# Side-chain swaps in a nanobody against SlmA

The target is the nucleoid occlusion factor SlmA from Pseudomonadota.

Target sequence: MTTLAHPDSAQEGASEESAPTTRCRILAVAERSFREIGYQKTTVADIAKTLKMSPANVYRFFDSKKAINEAVVERVTGEVEALIARIADAAGLTAEARLRQAIETLHRDTVERWAGYPRIHEMIEAAMGESWEVCRHHVDRIGAVFERIVRDGVRAGEFAAEDPAVAARCVQAAILRHTHPLMVSQLRQLPEPTLDQIIAFVLRGLRPGHPAAG

Starting nanobody, numbered sequentially along the chain: QLQLQESGPGLVKPSETLSLTCTVSGGSIKSFTYFWGWIRQPPGKGLEWIGDIIFLGITSYNPSLENRVTISVDTSKNQFSLKLSSVTAADTAVYYCARLVYDRDGEPNIVVRGQGTLVTVSS

The predicted pose of the binder on its target:
Amino acid sequence: MTTLAHPDSAQEGASEESAPTTRCRILAVAERSFREIGYQKTTVADIAKTLKMSPANVYRFFDSKKAINEAVVERVTGEVEALIARIADAAGLTAEARLRQAIETLHRDTVERWAGYPRIHEMIEAAMGESWEVCRHHVDRIGAVFERIVRDGVRAGEFAAEDPAVAARCVQAAILRHTHPLMVSQLRQLPEPTLDQIIAFVLRGLRPGHPAAG
Amino acid sequence: QLQLQESGPGLVKPSETLSLTCTVSGGSIKSFTYFWGWIRQPPGKGLEWIGDIIFLGITSYNPSLENRVTISVDTSKNQFSLKLSSVTAADTAVYYCARLVYDRDGEPNIVVRGQGTLVTVSS
Repeated sequence: MTTLAHPDSAQEGASEESAPTTRCRILAVAERSFREIGYQKTTVADIAKTLKMSPANVYRFFDSKKAINEAVVERVTGEVEALIARIADAAGLTAEARLRQAIETLHRDTVERWAGYPRIHEMIEAAMGESWEVCRHHVDRIGAVFERIVRDGVRAGEFAAEDPAVAARCVQAAILRHTHPLMVSQLRQLPEPTLDQIIAFVLRGLRPGHPAAG
Repeated sequence: QLQLQESGPGLVKPSETLSLTCTVSGGSIKSFTYFWGWIRQPPGKGLEWIGDIIFLGITSYNPSLENRVTISVDTSKNQFSLKLSSVTAADTAVYYCARLVYDRDGEPNIVVRGQGTLVTVSS
């Protein structure tokens, strides 16, 4: 039985969910402000004002703006990880189809969340400098999803990879320009290789080694 | 502002199929990051997750219902649908469509929910 919670709903189940609802509201407002105004210009007081609460009340949940940013990054990356895991574990799809769809989904999520916001680099750079472990864990978890697809493909005879973990890291490296928040906004300046070209290259590299003589 | 609205019959006979549609407005059902879900609340009880679907057609269902439930998506109409077969009085509930997100522990959380529609299973 799966328990449900709603960030803005009252009393959807048991009586113990009010603190997570306030925390989620703080994170939602903070994420919007970091994206639209910029991390540097956003203050805890600004976040509190939007929520019609005191800054002291926000500090009961988060020690600092840095802690808020870390939690925003952690929530967003967790959502992305869950989405690509659903695709990676889909029944009835080939490993090739799952890998293609996982890459395309990761790209589209990055574009939809981050492209078009000139100050997004402030939030991302702050997370990389101040919350390195959250960023590293995200990279590792995405890599694990890709590795699982590669292993399934090897087991099914679709792929040939002597070291699936290394193969998964190669996939991650190959798609980086299309899946990293700081790089995806720069694709206009360097339009090639396109995502389709990269996916084709990756899949060709994963297929069993050689054509028959002929 | 993403908005969700349930539609479908409010009365269903026992042993028949309950069929509901959710119309999404203020956003696209093709958003890759969104889980489109169905939840229900029987009289006097808590919310129960029925299942969800992403725009690519990949579903996940509550194990207690999975042999009777089908969730589908129609991207051309910006809609997703629930079919629950072989209904009994125990399926009487307020049904909601929702946009869901999952945390790393695998728990679905409601981000946006429709107003809900009461479906009564009765002769």

All structures and binding effects described here are computed rather than measured.

## 1. L56S

What does L56S, in the binder's CDR2, do to affinity for the target?

It raises the predicted affinity. L56 rests against the target's I87, whereas serine trades that contact for a hydrogen bond to the target's Q101. A small polar group seems to suit this spot better than a branched hydrocarbon. This variant becomes the baseline, the design on which the next swap is made.

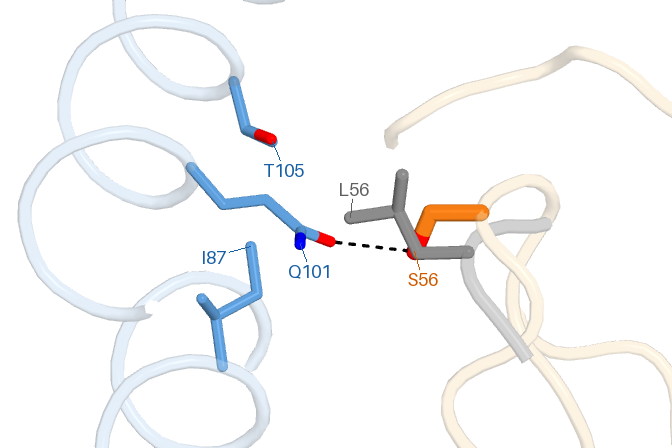
L56S near I87, Q101 and T105, with the old side chain in gray, the new one in orange and target residues in blue. These views use one predicted model apiece and draw its polar contacts as dashes; the text follows the consensus of the predictions, so the two can differ.

## 2. F35V

Could F35V, in CDR1, strengthen the binder's hold on the target?

No, predicted binding stays about level. F35 lies against the target's L83 and R86, which the shorter valine only grazes. Meanwhile, the binder's D52 and I58 gain backbone-mediated hydrogen bonds with R86, which may offset the lost packing. The baseline keeps F35.

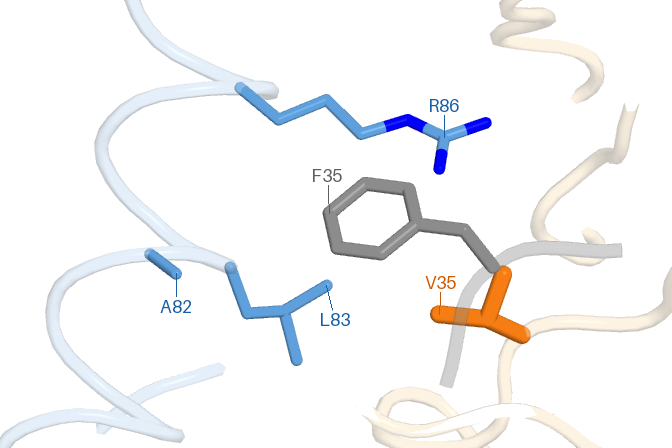
F35V with the target's A82, L83 and R86.

## 3. T33F

If T33F were made in CDR1, would binding suffer?

Yes, it is predicted to suffer badly. T33 makes only glancing contact with the target's L83, D109 and R113, yet with phenylalanine the binder cannot be placed reliably. There are no new contacts to interpret, but a large nonpolar ring may fit poorly among these mostly charged neighbors. T33 stays.

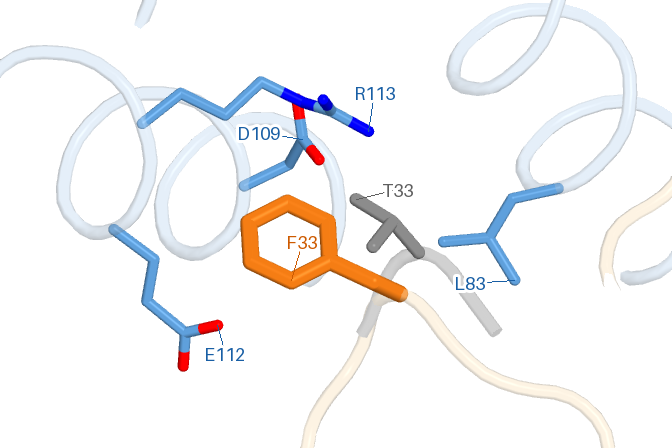
T33F beside the target's L83, D109, E112 and R113.

## 4. D52K

How is binding affected by D52K, in CDR2?

Very negatively, according to the prediction. D52 forms a salt bridge with the target's R86, and the lysine variant has no dependable bound arrangement. The likely cause is the charge reversal, which removes an attraction and sets a positive group next to arginine. The swap is dropped.

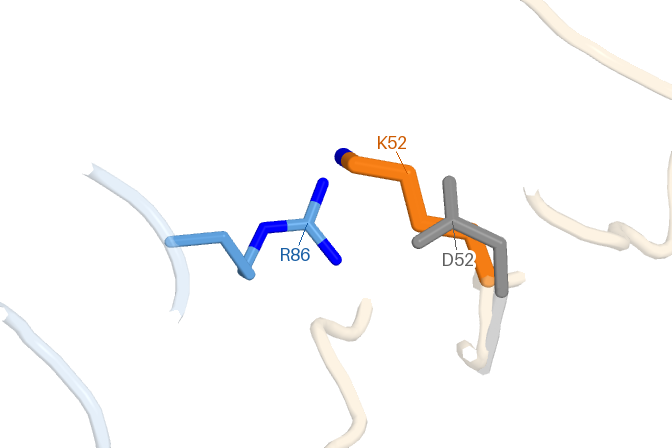
D52K laid onto the earlier design's pose, with the target's R86.

## 5. F35H

Should the CDR1 variant F35H be considered a downgrade from the baseline?

Yes, it is a predicted downgrade. Histidine stays against the target's R86 and hydrogen bonds to it, but loses phenylalanine's contact with the target's L83. The binder also shifts, and its D52 and I58 gain backbone-mediated hydrogen bonds with R86. Since valine gives up packing at no clear cost, the polar ring or the shift is a likelier culprit than lost packing alone. F35 remains.

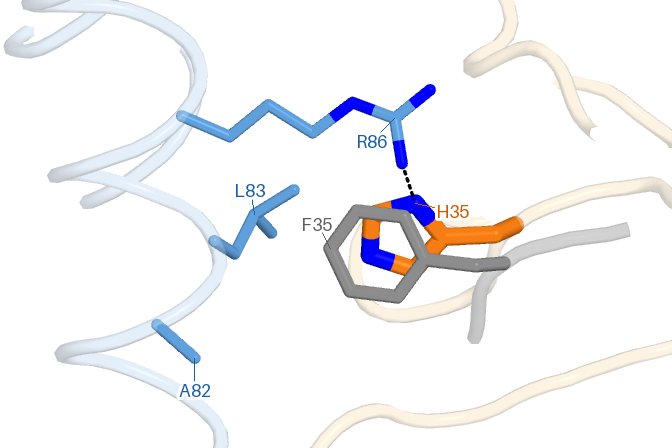
F35H with the target's A82, L83 and R86.

## 6. I58F

What does the CDR2 swap I58F do to affinity?

It sharply reduces the predicted affinity. I58 nestles among the target's R86, I87, A90 and L93, a largely nonpolar patch. Phenylalanine is also nonpolar, but it yields no trustworthy complex. That suggests shape matters here, and that a broad, rigid ring cannot fit where isoleucine does. I58 is retained.

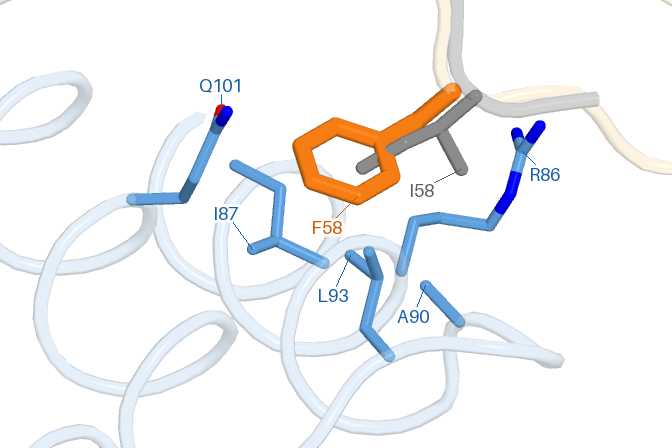
I58F among the target's R86, I87, A90, L93 and Q101.

## 7. D52Y/S56D

Could D52Y/S56D, both in CDR2, boost binding?

No, predicted binding falls steeply. In the baseline, D52 pairs with the target's R86 and S56 hydrogen bonds to the target's Q101. With both replaced, the binder's placement becomes uncertain. Losing the salt bridge would fit the D52K result, but neither swap is tested alone, so the blame cannot be assigned. Neither is kept.

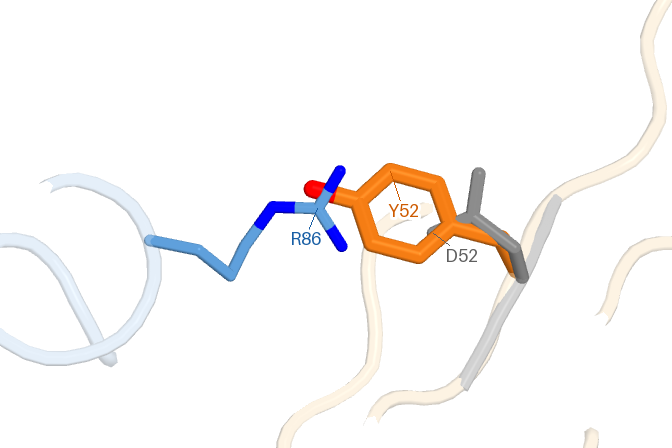
D52Y laid onto the earlier design's pose, with the target's R86.

## 8. F35Y/D103N

If F35Y/D103N were made, in CDR1 and CDR3 respectively, would binding suffer?

No, predicted binding actually improves. Tyrosine preserves the ring's packing against the target's L83 and R86 and adds a hydrogen bond to the L83 backbone. Binder residue 103 loses its negative charge but only brushes the target's G78 and A82, before and after.

Tyrosine offers the more visible explanation, although removing a charge near an acidic stretch of the target could also help. The effects cannot be separated, and both swaps enter the baseline.

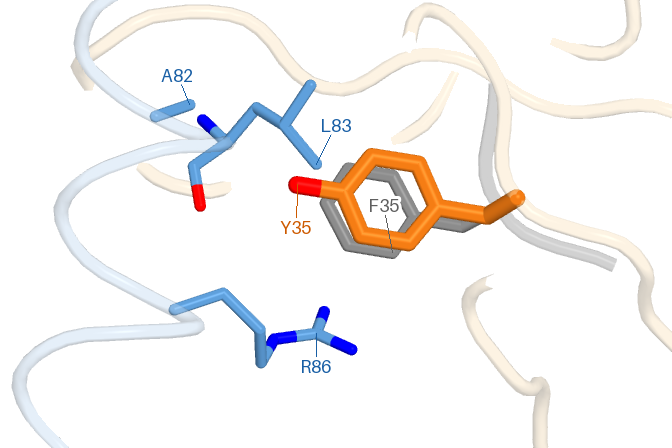
F35Y with the target's A82, L83 and R86.

## 9. K30Y

How does binding respond to K30Y, in CDR1?

Negatively, in the prediction. K30 scarcely reaches the target's R108, while tyrosine settles against it. However, the binder's T33 loses the hydrogen bond it makes to the target's D109 in this baseline. The added packing may not be worth that disturbance further along the loop. K30 stays.

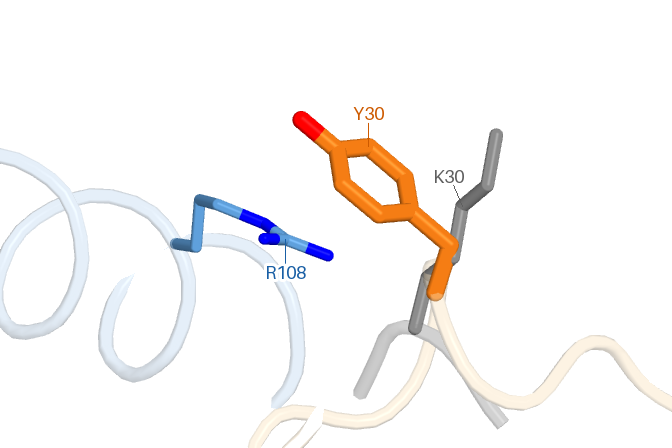
K30Y next to the target's R108.

## 10. D105Q

Is the CDR3 variant D105Q a step down from the baseline?

No, it is predicted to be essentially a lateral move. Neither aspartate nor glutamine makes lasting contact with the target, which probably explains why removing this charge matters so little. The baseline is unchanged.

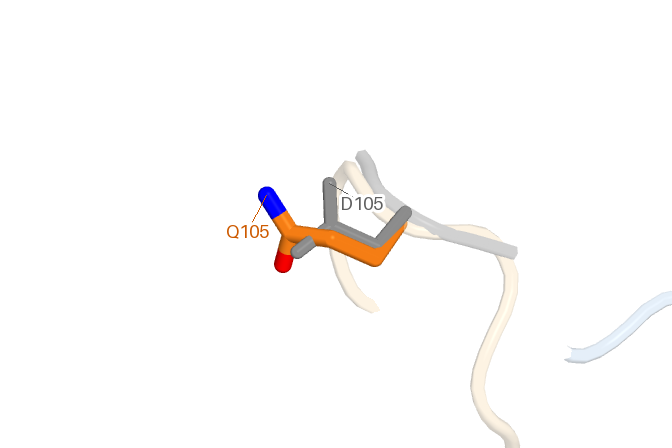
D105Q, with no target residue close enough to be drawn.

## 11. F32V

What happens to affinity with F32V, in CDR1?

The predicted affinity rises greatly. F32 sits against the target's T105 and R108. Valine keeps those contacts, also packs against the target's D109, and gains a backbone-mediated hydrogen bond with its E112. The smaller side chain plausibly lets CDR1 sit closer to this helix. F32V joins the baseline.

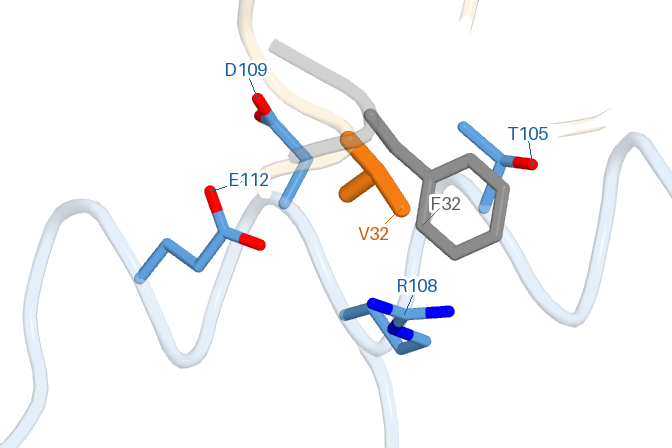
F32V with the target's T105, R108, D109 and E112.

## 12. S56Q

Could S56Q, in CDR2, tighten binding?

No, it is predicted to weaken it. Serine hydrogen bonds to the target's Q101, while the longer glutamine bonds to the target's T105 instead. The binder moves, and its T33 loses a hydrogen bond to the target's E112. Taken with L56S, this suggests that polarity is not enough and that the side chain should also be short. S56 is kept.

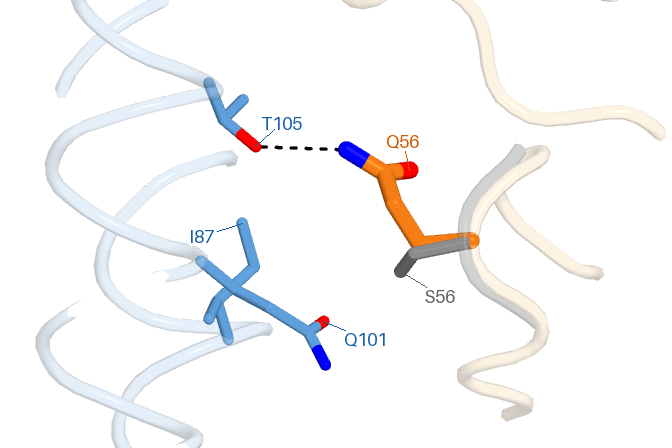
S56Q near the target's I87, Q101 and T105.

## 13. P108V

If the binder's CDR3 carried P108V, would binding suffer?

No, it is expected to hold steady. Proline has no consistent target contact, whereas valine packs against the target's L4 and H6 and forms a hydrogen bond with L4, backbone to backbone. The binder repositions, its Y102 bonding to the target's R86 and its own R113 forming a salt bridge with the target's E17.

These gains do not explain the level outcome, though most involve the target's N-terminal stretch, which may be too flexible to offer much. The swap is not carried forward.

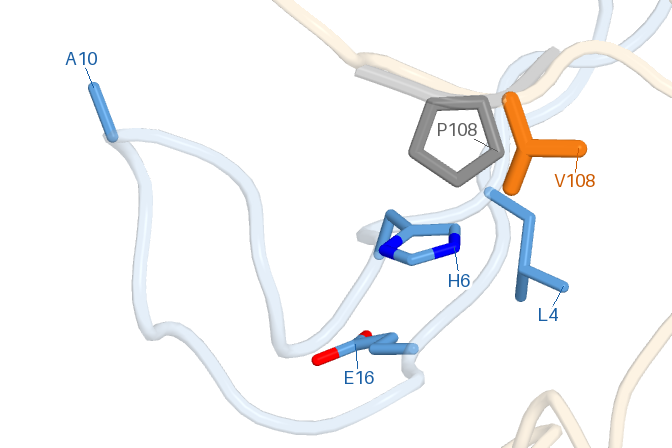
P108V with the target's L4, H6, A10 and E16.

## 14. S31I

How is binding affected by S31I, in CDR1?

Negatively, as modelled. Serine hydrogen bonds to the target's E112, while isoleucine can only lean against it. The binder's T33 likewise goes from hydrogen bonding with the target's D109 to simple packing, and its I110 gains contact with the target's P7. These acidic residues appear to prefer hydroxyl partners to nonpolar ones. S31 stays.

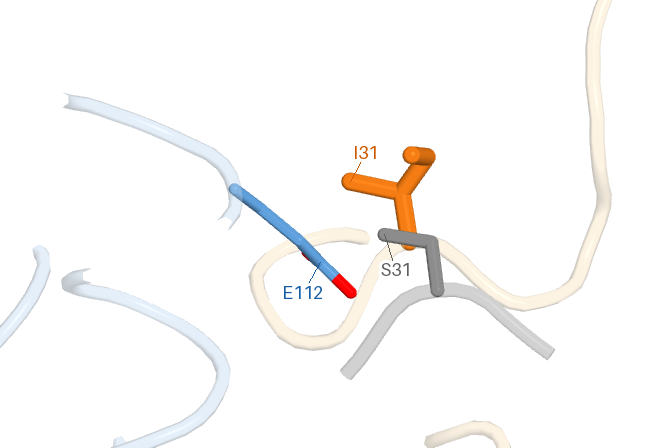
S31I beside the target's E112.

## 15. R104L

Should the CDR3 variant R104L count as a downgrade from the baseline?

Yes, the prediction is a severe downgrade. R104 forms a salt bridge with the target's E81, hydrogen bonds to its T77 and the backbone of its E74, and lies against its G78 and R141, despite the latter's like charge. Leucine's side chain can make none of the polar interactions, a likely reason that no reliable binding mode emerges. R104 is retained.

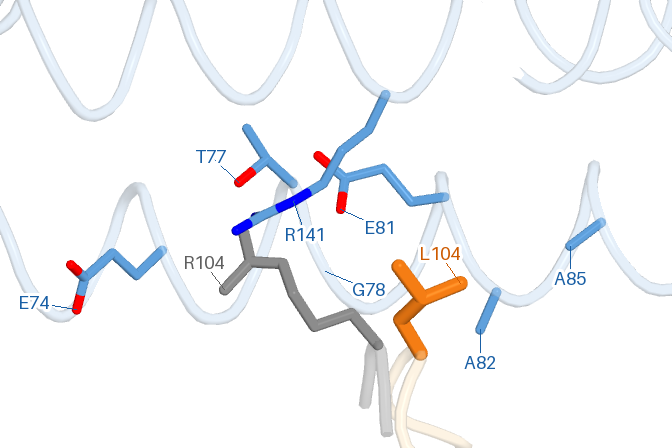
R104L with the target's E74, T77, G78, E81, A82, A85 and R141.

## 16. R104W

What does R104W, at the same CDR3 position, do to affinity?

It greatly reduces the predicted affinity. Tryptophan rests against the target's E81 and R141 but lacks arginine's salt bridge and hydrogen bonds. The binder shifts, and its T33 loses the hydrogen bond to the target's E112. New contacts from the binder's P108 and N109 to the target's M1, T3 and L4 do not compensate. As with leucine, bulk seems no substitute for arginine's charged, hydrogen-bonding tip. The swap is discarded.

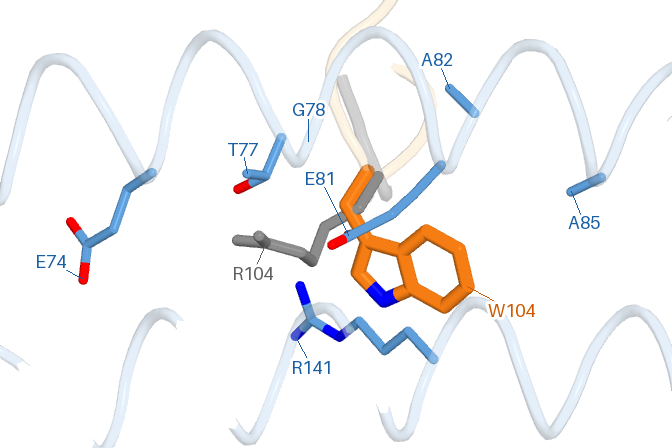
R104W with the target's E74, T77, G78, E81, A82, A85 and R141.

## What SlmA wants from a binder

The best design overall is F32V/F35Y/L56S/D103N. It is predicted to bind far better than the starting nanobody, with a confidently modelled interface.

Final sequence: QLQLQESGPGLVKPSETLSLTCTVSGGSIKSVTYYWGWIRQPPGKGLEWIGDIIFSGITSYNPSLENRVTISVDTSKNQFSLKLSSVTAADTAVYYCARLVYNRDGEPNIVVRGQGTLVTVSS

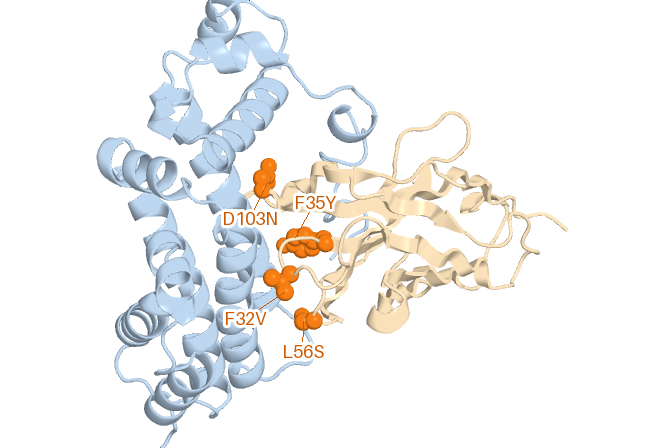
The whole final complex, with the target in pale blue, the binder in pale orange and the side chains that differ from the start as orange spheres.

In CDR1, the predictions favor small side chains facing the target helix from T105 to E112: compact, nonpolar valine at binder position 32, flanked by hydroxyls at 31 and 33 that serve the target's acidic D109 and E112. At 35, tyrosine packs against the target's L83 and R86 and, in the final design, bonds to the backbone of its A82 and L83, though the benefit is seen only together with D103N.

In CDR2, they favor aspartate at 52 for the target's R86, a short polar residue at 56 for its Q101, and isoleucine at 58 for the patch around its I87, A90 and L93. In CDR3, they favor arginine at 104, reaching the target's E74, T77 and E81.

The predictions argue against bulky rings at binder positions 30, 32, 33 and 58, histidine at 35, a positive charge at 52, longer side chains at 56, and nonpolar replacements at 31 or 104. Extra contacts with the target's N-terminal stretch bring no evident gain, so the favored binder concentrates on a close, chemically matched fit to the helices.